# A nanobody against a bacterial ChaN domain protein

The nanobody covered a surface with two parts: a helix rich in acidic side chains, with exposed valine and leucine among them, and a neighbouring stretch offering methionines and accessible backbone. The target was a bacterial haem-binding uptake Tiki superfamily ChaN domain-containing protein, possibly a single domain of it.

Target sequence: MHLITTPIPLSFVTENANCTNPDGKSLCKAVVDVDRKIMVIGGSMHVDEEEMLLDEESEQNNLWGVNLYPDQFGTSDFVEFDSMINLRPNLGNRSRSVENVETQKQILSIVSSLVHA

Starting nanobody (VHH, 120 residues): DVQLVESGGGLVQPGGSLRLSCAASGDIFRIPIMGWYRQAPGKQRELVATILSSGNAKYADSVKGRFTISRDNAKNTVYLQMNSLRPEDTAVYYCNARGVTRLGEDFTYWGQGTLVTVSS

This is the structural model for those sequences.
Amino acid sequence: MHLITTPIPLSFVTENANCTNPDGKSLCKAVVDVDRKIMVIGGSMHVDEEEMLLDEESEQNNLWGVNLYPDQFGTSDFVEFDSMINLRPNLGNRSRSVENVETQKQILSIVSSLVHA
Amino acid sequence: DVQLVESGGGLVQPGGSLRLSCAASGDIFRIPIMGWYRQAPGKQRELVATILSSGNAKYADSVKGRFTISRDNAKNTVYLQMNSLRPEDTAVYYCNARGVTRLGEDFTYWGQGTLVTVSS
């Protein structure tokens, strides 16, 4: 499980794609801090990545869970908005997805800045 | 599944104290993150405090120095000691647990809430 504060190569995401979705595709779980523009990757659970960021002085309301599919790099399928940590009725987010479009754009921009080919 | 049950709310005068408890039970392997939120009438639910399984705690600026969050990991229970209470602390207080089931599935659960009223 790794705190990412500066850009990393896609190969590092691939090495940390430790999880498998129901379709058998490998994925790297990540939690993104949209204010600090950093993320944690490679945990077995999003809640553990969230815990690491909270311990690193992140604010909980800025933390969002995603799945990275390294085989889909460069496509709209690279980042999937899906995590139990996103269930936040207090913020108006009532699903595992990230329902606010501006928040989605922030997450995509941050992931794009932190992961390069 | 997981259930969260809050207790300890009530009516208290300004300057008084209350201690809230929230016990989590059910299919729990571990709970890395527990917290307290509150919702005043007509407002959005806001974060009050969080506590990690390590005991590391964070507080909203509005409650720092007056409230203390703690947890008993063996009982899966989180507490909120509220001192120097003010009328603006009046709200329904909700506990939150973010954890992992014994089958390795993550969860997020909220309690039903306990009412705290600070009034003379």
């Amino acid at each position: 499980m790794h705190l990412i504060t500066t850009p990393i190569p896609l190969s590092f995401v691939t090495e940390n794609a430790n999880c498998t979705n129901p379709d058998g595709k490998s994925l790297c779980k990540a939690v993104v801090d949209v204010d600090r523009k950093i993320m944690v990757i490679g945990g077995s659970m999003h809640v553990d990545e969230e815990e690491m960021l909270l311990d690193e002085e992140s604010e909980q309301n800025n933390l969002w869970g995603v799945n990275l599919y390294p085989d889909q790099f460069g496509t709209s399928d690279f980042v999937e908005f899906d995590s139990m940590i996103n269930l936040r009725p207090n913020l108006g987010n009532r699903s595992r997805s990230v329902e606010n479009v501006e928040t989605q754009k922030q997450i995509l921009s941050i992931v794009s800045s932190l992961v390069h080919a | 599944d997981v259930q969260l049950v809050e207790s300890g709310g009530g009516l208290v005068q300004p300057g008084g104290s209350l201690r809230l408890s929230c016990a989590a039970s059910g299919d729990i392997f571990r709970i890395p993150i527990m917290g307290w939120y509150r919702q005043a009438p007509g407002k959005q639910r806001e974060l009050v405090a969080t506590i990690l399984s390590s005991g590391n705690a964070k507080y909203a600026d509005s409650v720092k120095g007056r409230f203390t969050i703690s947890r008993d990991n063996a009982k899966n229970t989180v507490y909120l000691q509220m001192n120097s209470l003010r009328p603006e602390d009046t709200a329904v207080y909700y506990c939150n647990a973010r954890g992992v089931t014994r089958l390795g599935e993550d969860f997020t659960y909220w309690g039903q809430g306990t009412l705290v009223t600070v009034s003379s």

All structures and binding outcomes here came from computation, and none was measured. Residues are numbered sequentially along each chain, without an antibody numbering scheme. Every substitution was made in the binder, starting from the baseline, meaning the best design up to that point.

## The CDR loops across the site

T108->R replaced a CDR3 threonine that hydrogen-bonded to the backbone of target M84. The prediction flagged a large loss of affinity. The arginine reached target I85 and L87 but lay near the positive charge of target R88, and binder R98 lost its hold on target I85. Charge repulsion and the disturbance of R98 probably both contributed.

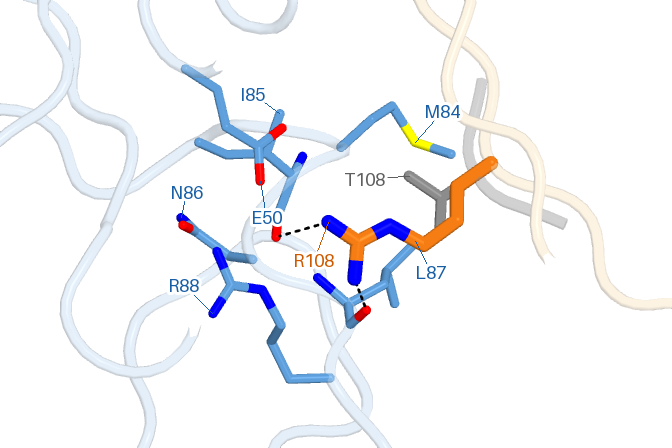
T108->R, with the old side chain in gray, the new one in orange, and target residues including M84, I85, L87 and R88 in blue. Each close-up shows one of several predicted models, with close polar atoms joined by dashes; the text goes by what most predictions agree on, which may be fewer bonds.

R30->H and P32->W changed CDR1, where the arginine formed a salt bridge with target D48 and the proline rested against target V47 and E51. With this pair included, the binder was predicted to fall far short of the baseline. It could not be placed reliably on the target. The missing charge or the bulk of tryptophan could have been responsible.

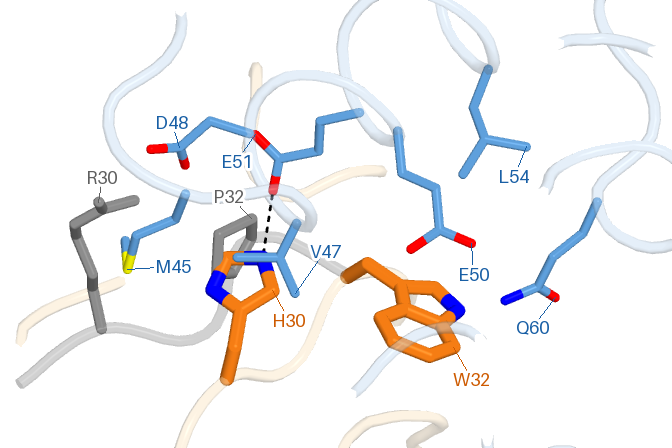
R30->H and P32->W near target V47, D48 and E51.

N56->T and G99->A altered a CDR2 asparagine hydrogen-bonded to target D55 and a CDR3 glycine that grazed target V47. In predicted binding, the advantage went to the baseline by a wide margin. Threonine kept the bond to D55, while alanine made no consistent contact. Binder P32 parted from target E51, and binder R45 from target N90, suggesting a shift in fit that either substitution might have caused.

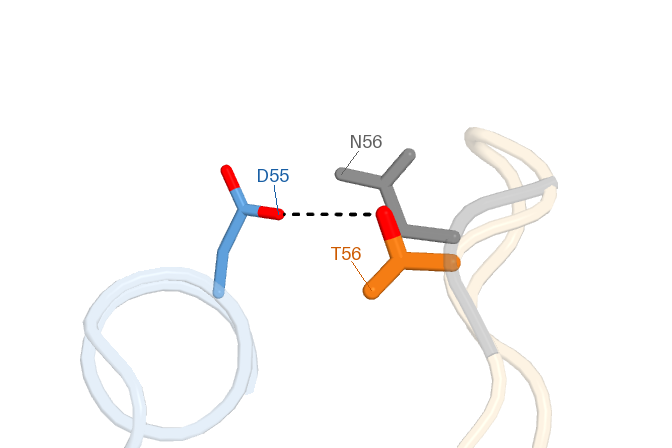
N56->T beside target D55.

I33->D and S53->G replaced a CDR1 isoleucine nestled among target V47, E50, E51 and L54, and a CDR2 serine hydrogen-bonded to E51. Together they sharply worsened modelled binding, and no dependable complex emerged. A carboxylate among glutamates was a plausible cause, although the serine hydroxyl was lost at the same time.

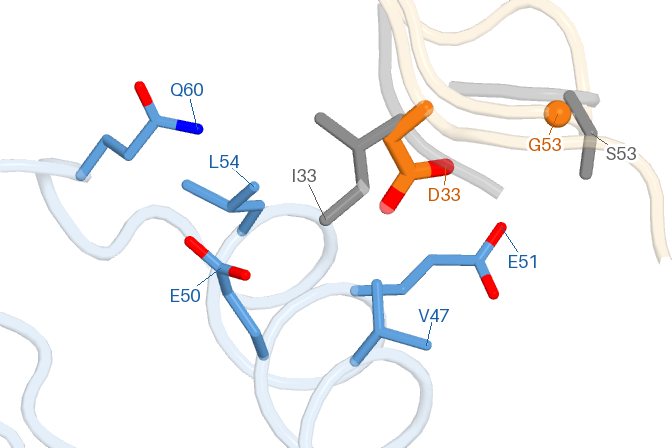
I33->D and S53->G, overlaid on the earlier pose, with target V47, E50, E51 and L54.

R30->Y and P32->L exchanged the arginine paired with target D48 and the proline lying on target V47 and E51. Against the baseline, this mutant was predicted to be much the weaker binder. Its position on the target was uncertain, so no contacts could separate the effects of lost charge and added bulk.

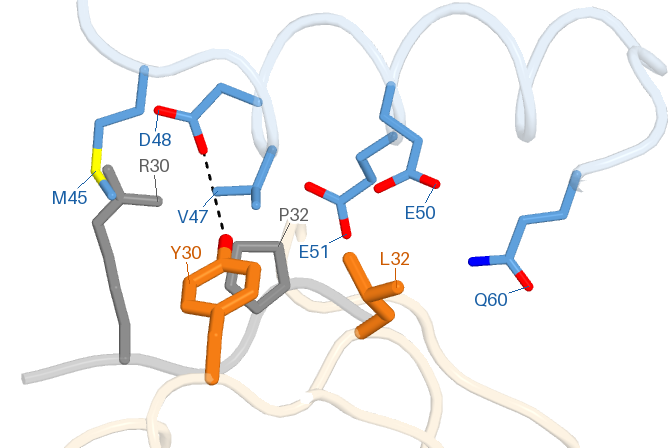
R30->Y and P32->L near target V47, D48 and E51.

P32->I changed only the proline against target V47 and E51. A large drop in affinity was predicted. Isoleucine touched the same residues, while binder R98 gained contact with target V47 and E50 and binder D106 left target M45. These changes did not readily explain the size of the drop, though a branched side chain may have fitted the loop poorly.

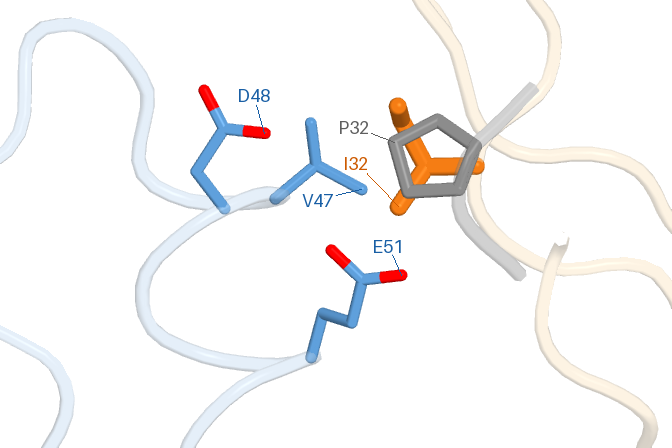
P32->I with target V47, D48 and E51.

D106->N neutralised a CDR3 aspartate that lay against target M45 and M84. As long as it carried this amide, the binder was expected to underperform the baseline badly. Yet asparagine kept those contacts and added hydrogen bonds to the backbone of target H46 and V47. The contacts did not account for the result, a reminder that extra bonds need not improve a design.

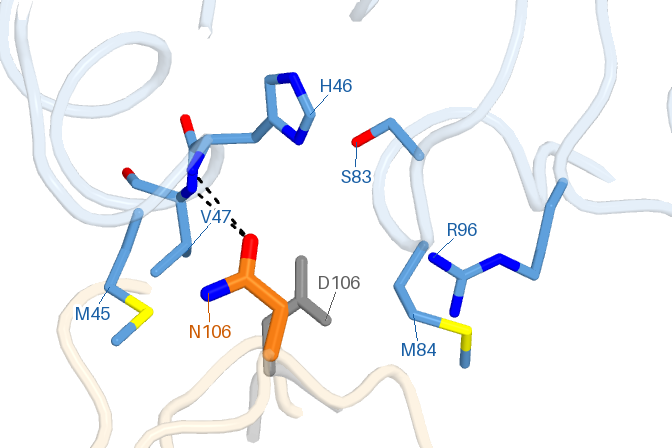
D106->N among target M45, H46, V47 and M84.

R30->Y and G99->Q removed the salt bridge to target D48 and put a side chain on the glycine at the edge of target V47. The computed comparison strongly favored the baseline. No reliable binding geometry was found. Glutamine may have crowded CDR3, but its effect could not be separated from the loss of the arginine.

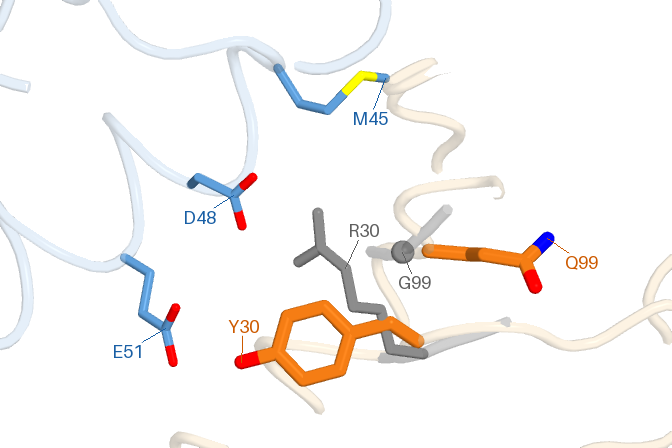
R30->Y and G99->Q, overlaid on the earlier pose, with target M45, D48 and E51.

P32->N put a small amide in place of the proline on target V47 and E51. This improved predicted binding, and the mutant became the baseline. Asparagine preserved the packing and hydrogen-bonded to target D48 and E51. Binder S53 also gained a backbone hydrogen bond to E51, while binder R98 met target R88 and binder I33 drew away from target V47. The likely benefit was a compact hydrogen-bond donor facing carboxylates, something neither proline nor isoleucine could supply.

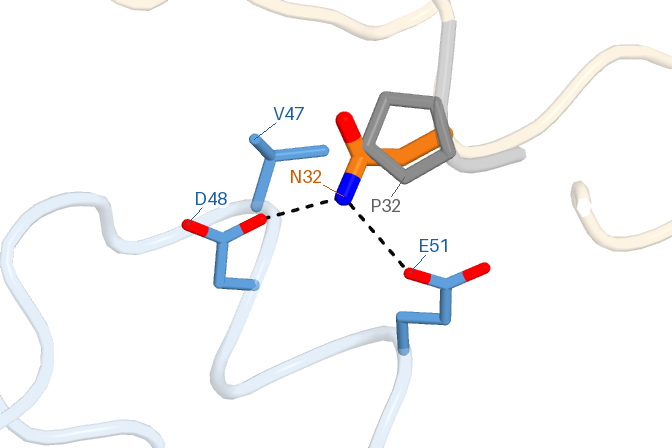
P32->N with target V47, D48 and E51.

## The centre of the acidic helix

R98->K and T108->N were made in CDR3, with binder N32 now retained. The arginine had formed a salt bridge with target E50 and bonded to the backbone of target I85, close against target R88. The threonine had bonded to the backbone of target M84 and touched target L87. Relative to the baseline, the mutant was predicted to bind far more weakly, and its placement was unresolved. Lysine keeps the charge but may have lacked the reach and branching to span E50 and I85, though it was never tested alone.

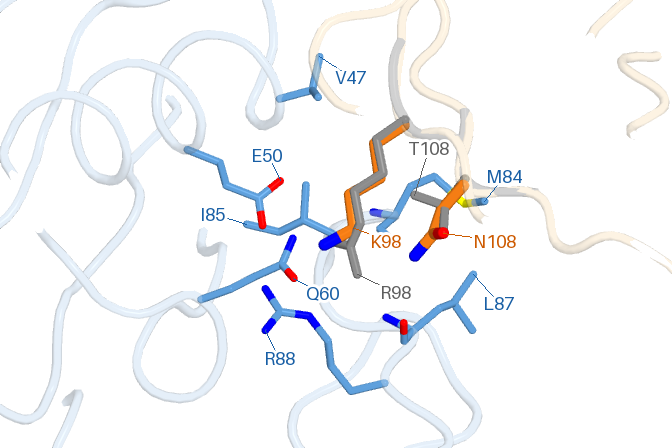
R98->K and T108->N, overlaid on the earlier pose, with target E50, M84, I85, L87 and R88.

I33->T shortened the CDR1 side chain that sat against target E50 and L54. The prediction signalled a steep loss of affinity, with no trustworthy bound arrangement. Like the earlier mutant containing aspartate here, this suggested that the position needed nonpolar bulk to cover the target's leucine.

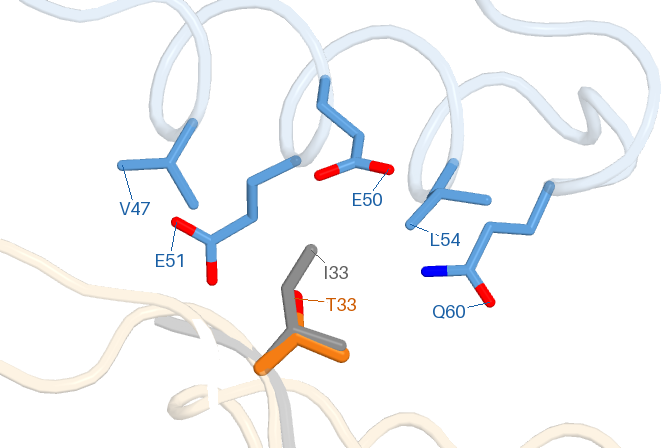
I33->T, overlaid on the earlier pose, with target V47, E50, E51 and L54.

N32->Y replaced the asparagine that touched target V47 and bonded to target D48 and E51. With tyrosine present, the binder was expected to trail far behind the baseline. The ring extended to target M45 and kept a bond to D48, but its position no longer hydrogen-bonded to E51. Binder S53 lost its backbone bond to E51, and binder L52 lost contact with target D55. Broader coverage apparently did not make up for the close polar fit of asparagine.

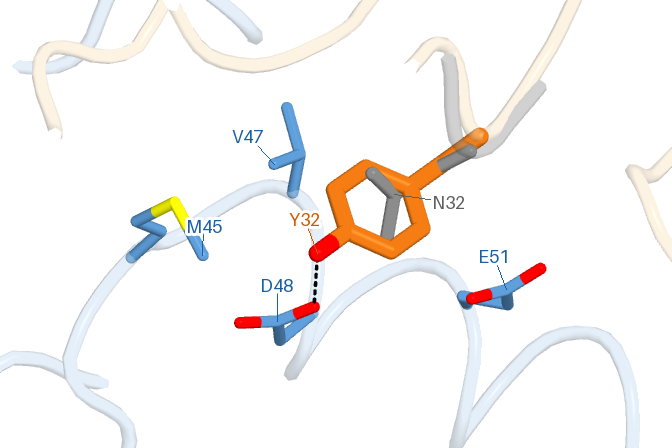
N32->Y with target M45, V47, D48 and E51.

## The CDR2 and CDR3 flanks

G104->A added a methyl group to a CDR3 glycine that only brushed target M45. On predicted binding, the baseline had the advantage. Alanine remained just as peripheral, while binder D106 gained contacts with target H46 and V47 and binder R98 moved off target R88. The cost may have lain in loop shape, since glycine allows backbone angles that other residues resist.

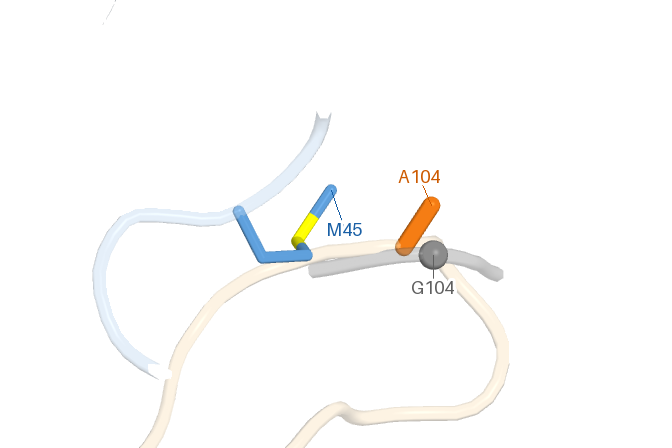
G104->A beside target M45.

N56->P and T108->Q replaced the asparagine bonded to target D55 and the threonine that engaged target M84 and L87. The pair greatly weakened computed binding. Neither new residue kept a stable contact, and binder R98 lost its bond to the backbone of target I85. Losing polar anchors on both flanks was a likely reason, with each substitution's share unknown.

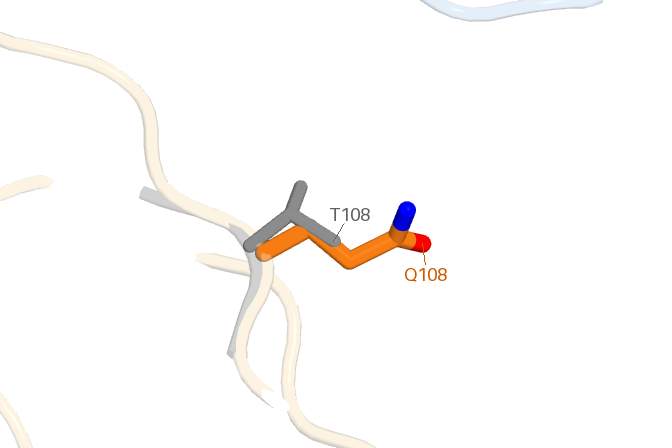
T108->Q, with the old binder overlaid on the new pose and no target residue near enough to draw.

N32->G and L52->Y removed the amide bonded to target D48 and E51 and enlarged a CDR2 leucine lying across target E51, L54 and D55. Compared with the baseline, this was modelled as a much poorer binder, with no settled orientation on the target. Lost hydrogen bonds, a looser CDR1 or crowding by tyrosine could each have contributed.

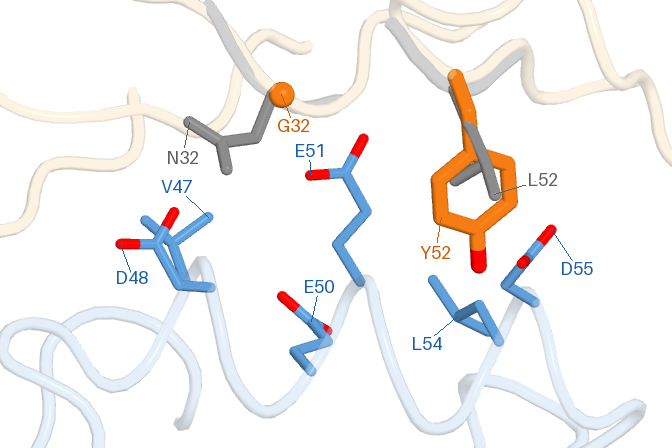
N32->G and L52->Y, overlaid on the earlier pose, with target D48, E51, L54 and D55.

L52->N swapped the leucine on target E51, L54 and D55 for a polar residue of similar size. It was flagged for a large predicted loss of affinity. Asparagine hydrogen-bonded to D55 but no longer touched L54, and binder N32 stopped packing against target E51. Nonpolar contact seemed to matter more here than another hydrogen bond.

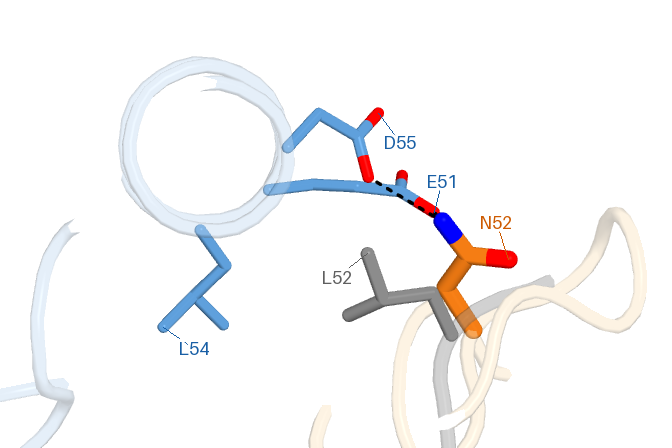
L52->N with target E51, L54 and D55.

G104->I placed a branched side chain on the glycine that skimmed target M45. Carrying it, the binder was expected to perform far below the baseline. Isoleucine still hardly met M45, and binder R98 again moved off target R88. The penalty exceeded that of alanine, consistent with a loop that needed glycine, although the contacts themselves explained little.

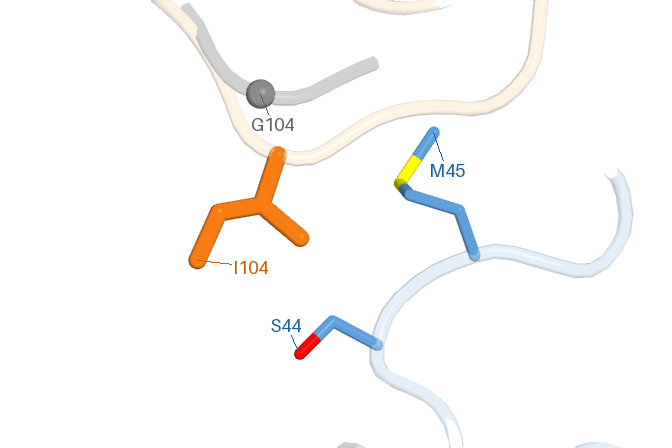
G104->I near target S44 and M45.

N56->K and T108->N changed the CDR2 asparagine bonded to target D55 and the CDR3 threonine that bonded to the backbone of target M84 and touched target L87. In predicted binding, the advantage went to the mutant, and both substitutions were kept. Lysine formed salt bridges with target D55 and E57 and bonded to the D55 backbone. Asparagine bonded to the backbone of both M84 and L87. Binder K58 gained a salt bridge with target E59 while losing its bond to the backbone of target L54. A positive charge plausibly suited the acidic patch, and a short amide the exposed backbone, but neither substitution was tested alone.

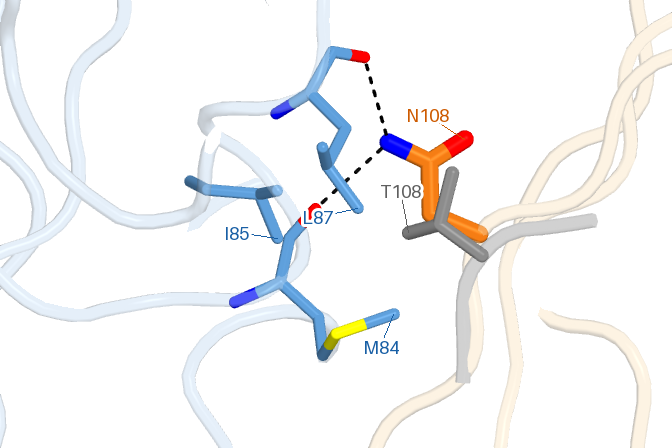
T108->N with target M84, I85 and L87.

## The interface as a whole

The best design carried P32->N, N56->K and T108->N. It was predicted to bind far better than the starting nanobody, and its interface was modelled with confidence.

Final sequence: DVQLVESGGGLVQPGGSLRLSCAASGDIFRINIMGWYRQAPGKQRELVATILSSGKAKYADSVKGRFTISRDNAKNTVYLQMNSLRPEDTAVYYCNARGVTRLGEDFNYWGQGTLVTVSS

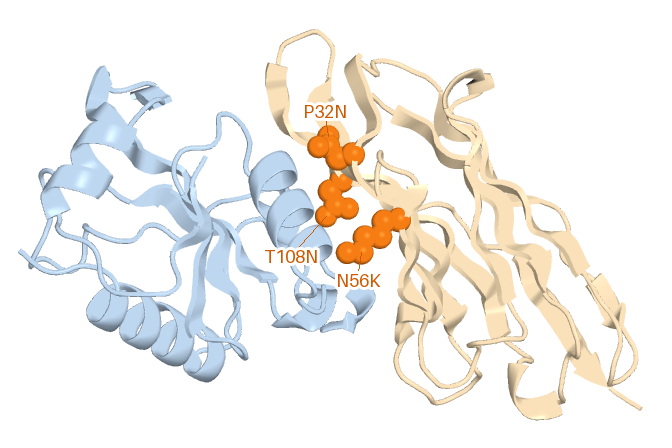
The final complex, with the target in pale blue, the binder in pale orange and the side chains that differ from the start as orange spheres.

Along the acidic helix, the predictions favored a nonpolar centre ringed by hydrogen-bond donors and positive charges. Binder I33 and L52 covered target L54. Around them, binder N32 and S53 bonded to target E51, and binder R30, K56, K58 and R98 paired with target D48, D55/E57, E59 and E50 respectively. The case for keeping R30 and R98 was less direct, since both were changed only in double mutants.

On the neighbouring stretch, the favored design used a short polar residue, binder N108, to bond to the backbone of target M84 and L87. Binder V100 and D106 covered target M45, while framework residues Y37, R45 and W110, never varied, met target Q60, P89 and N90 between them.

In the binder, the predictions disfavored isoleucine or tyrosine at 32, polar replacements at 33 and 52, added side chains at 104, asparagine at 106, and arginine at 108, where it approached target R88. Positive charge appeared to suit this target where it faced a carboxylate, and new hydrogen bonds did not make up for lost nonpolar packing.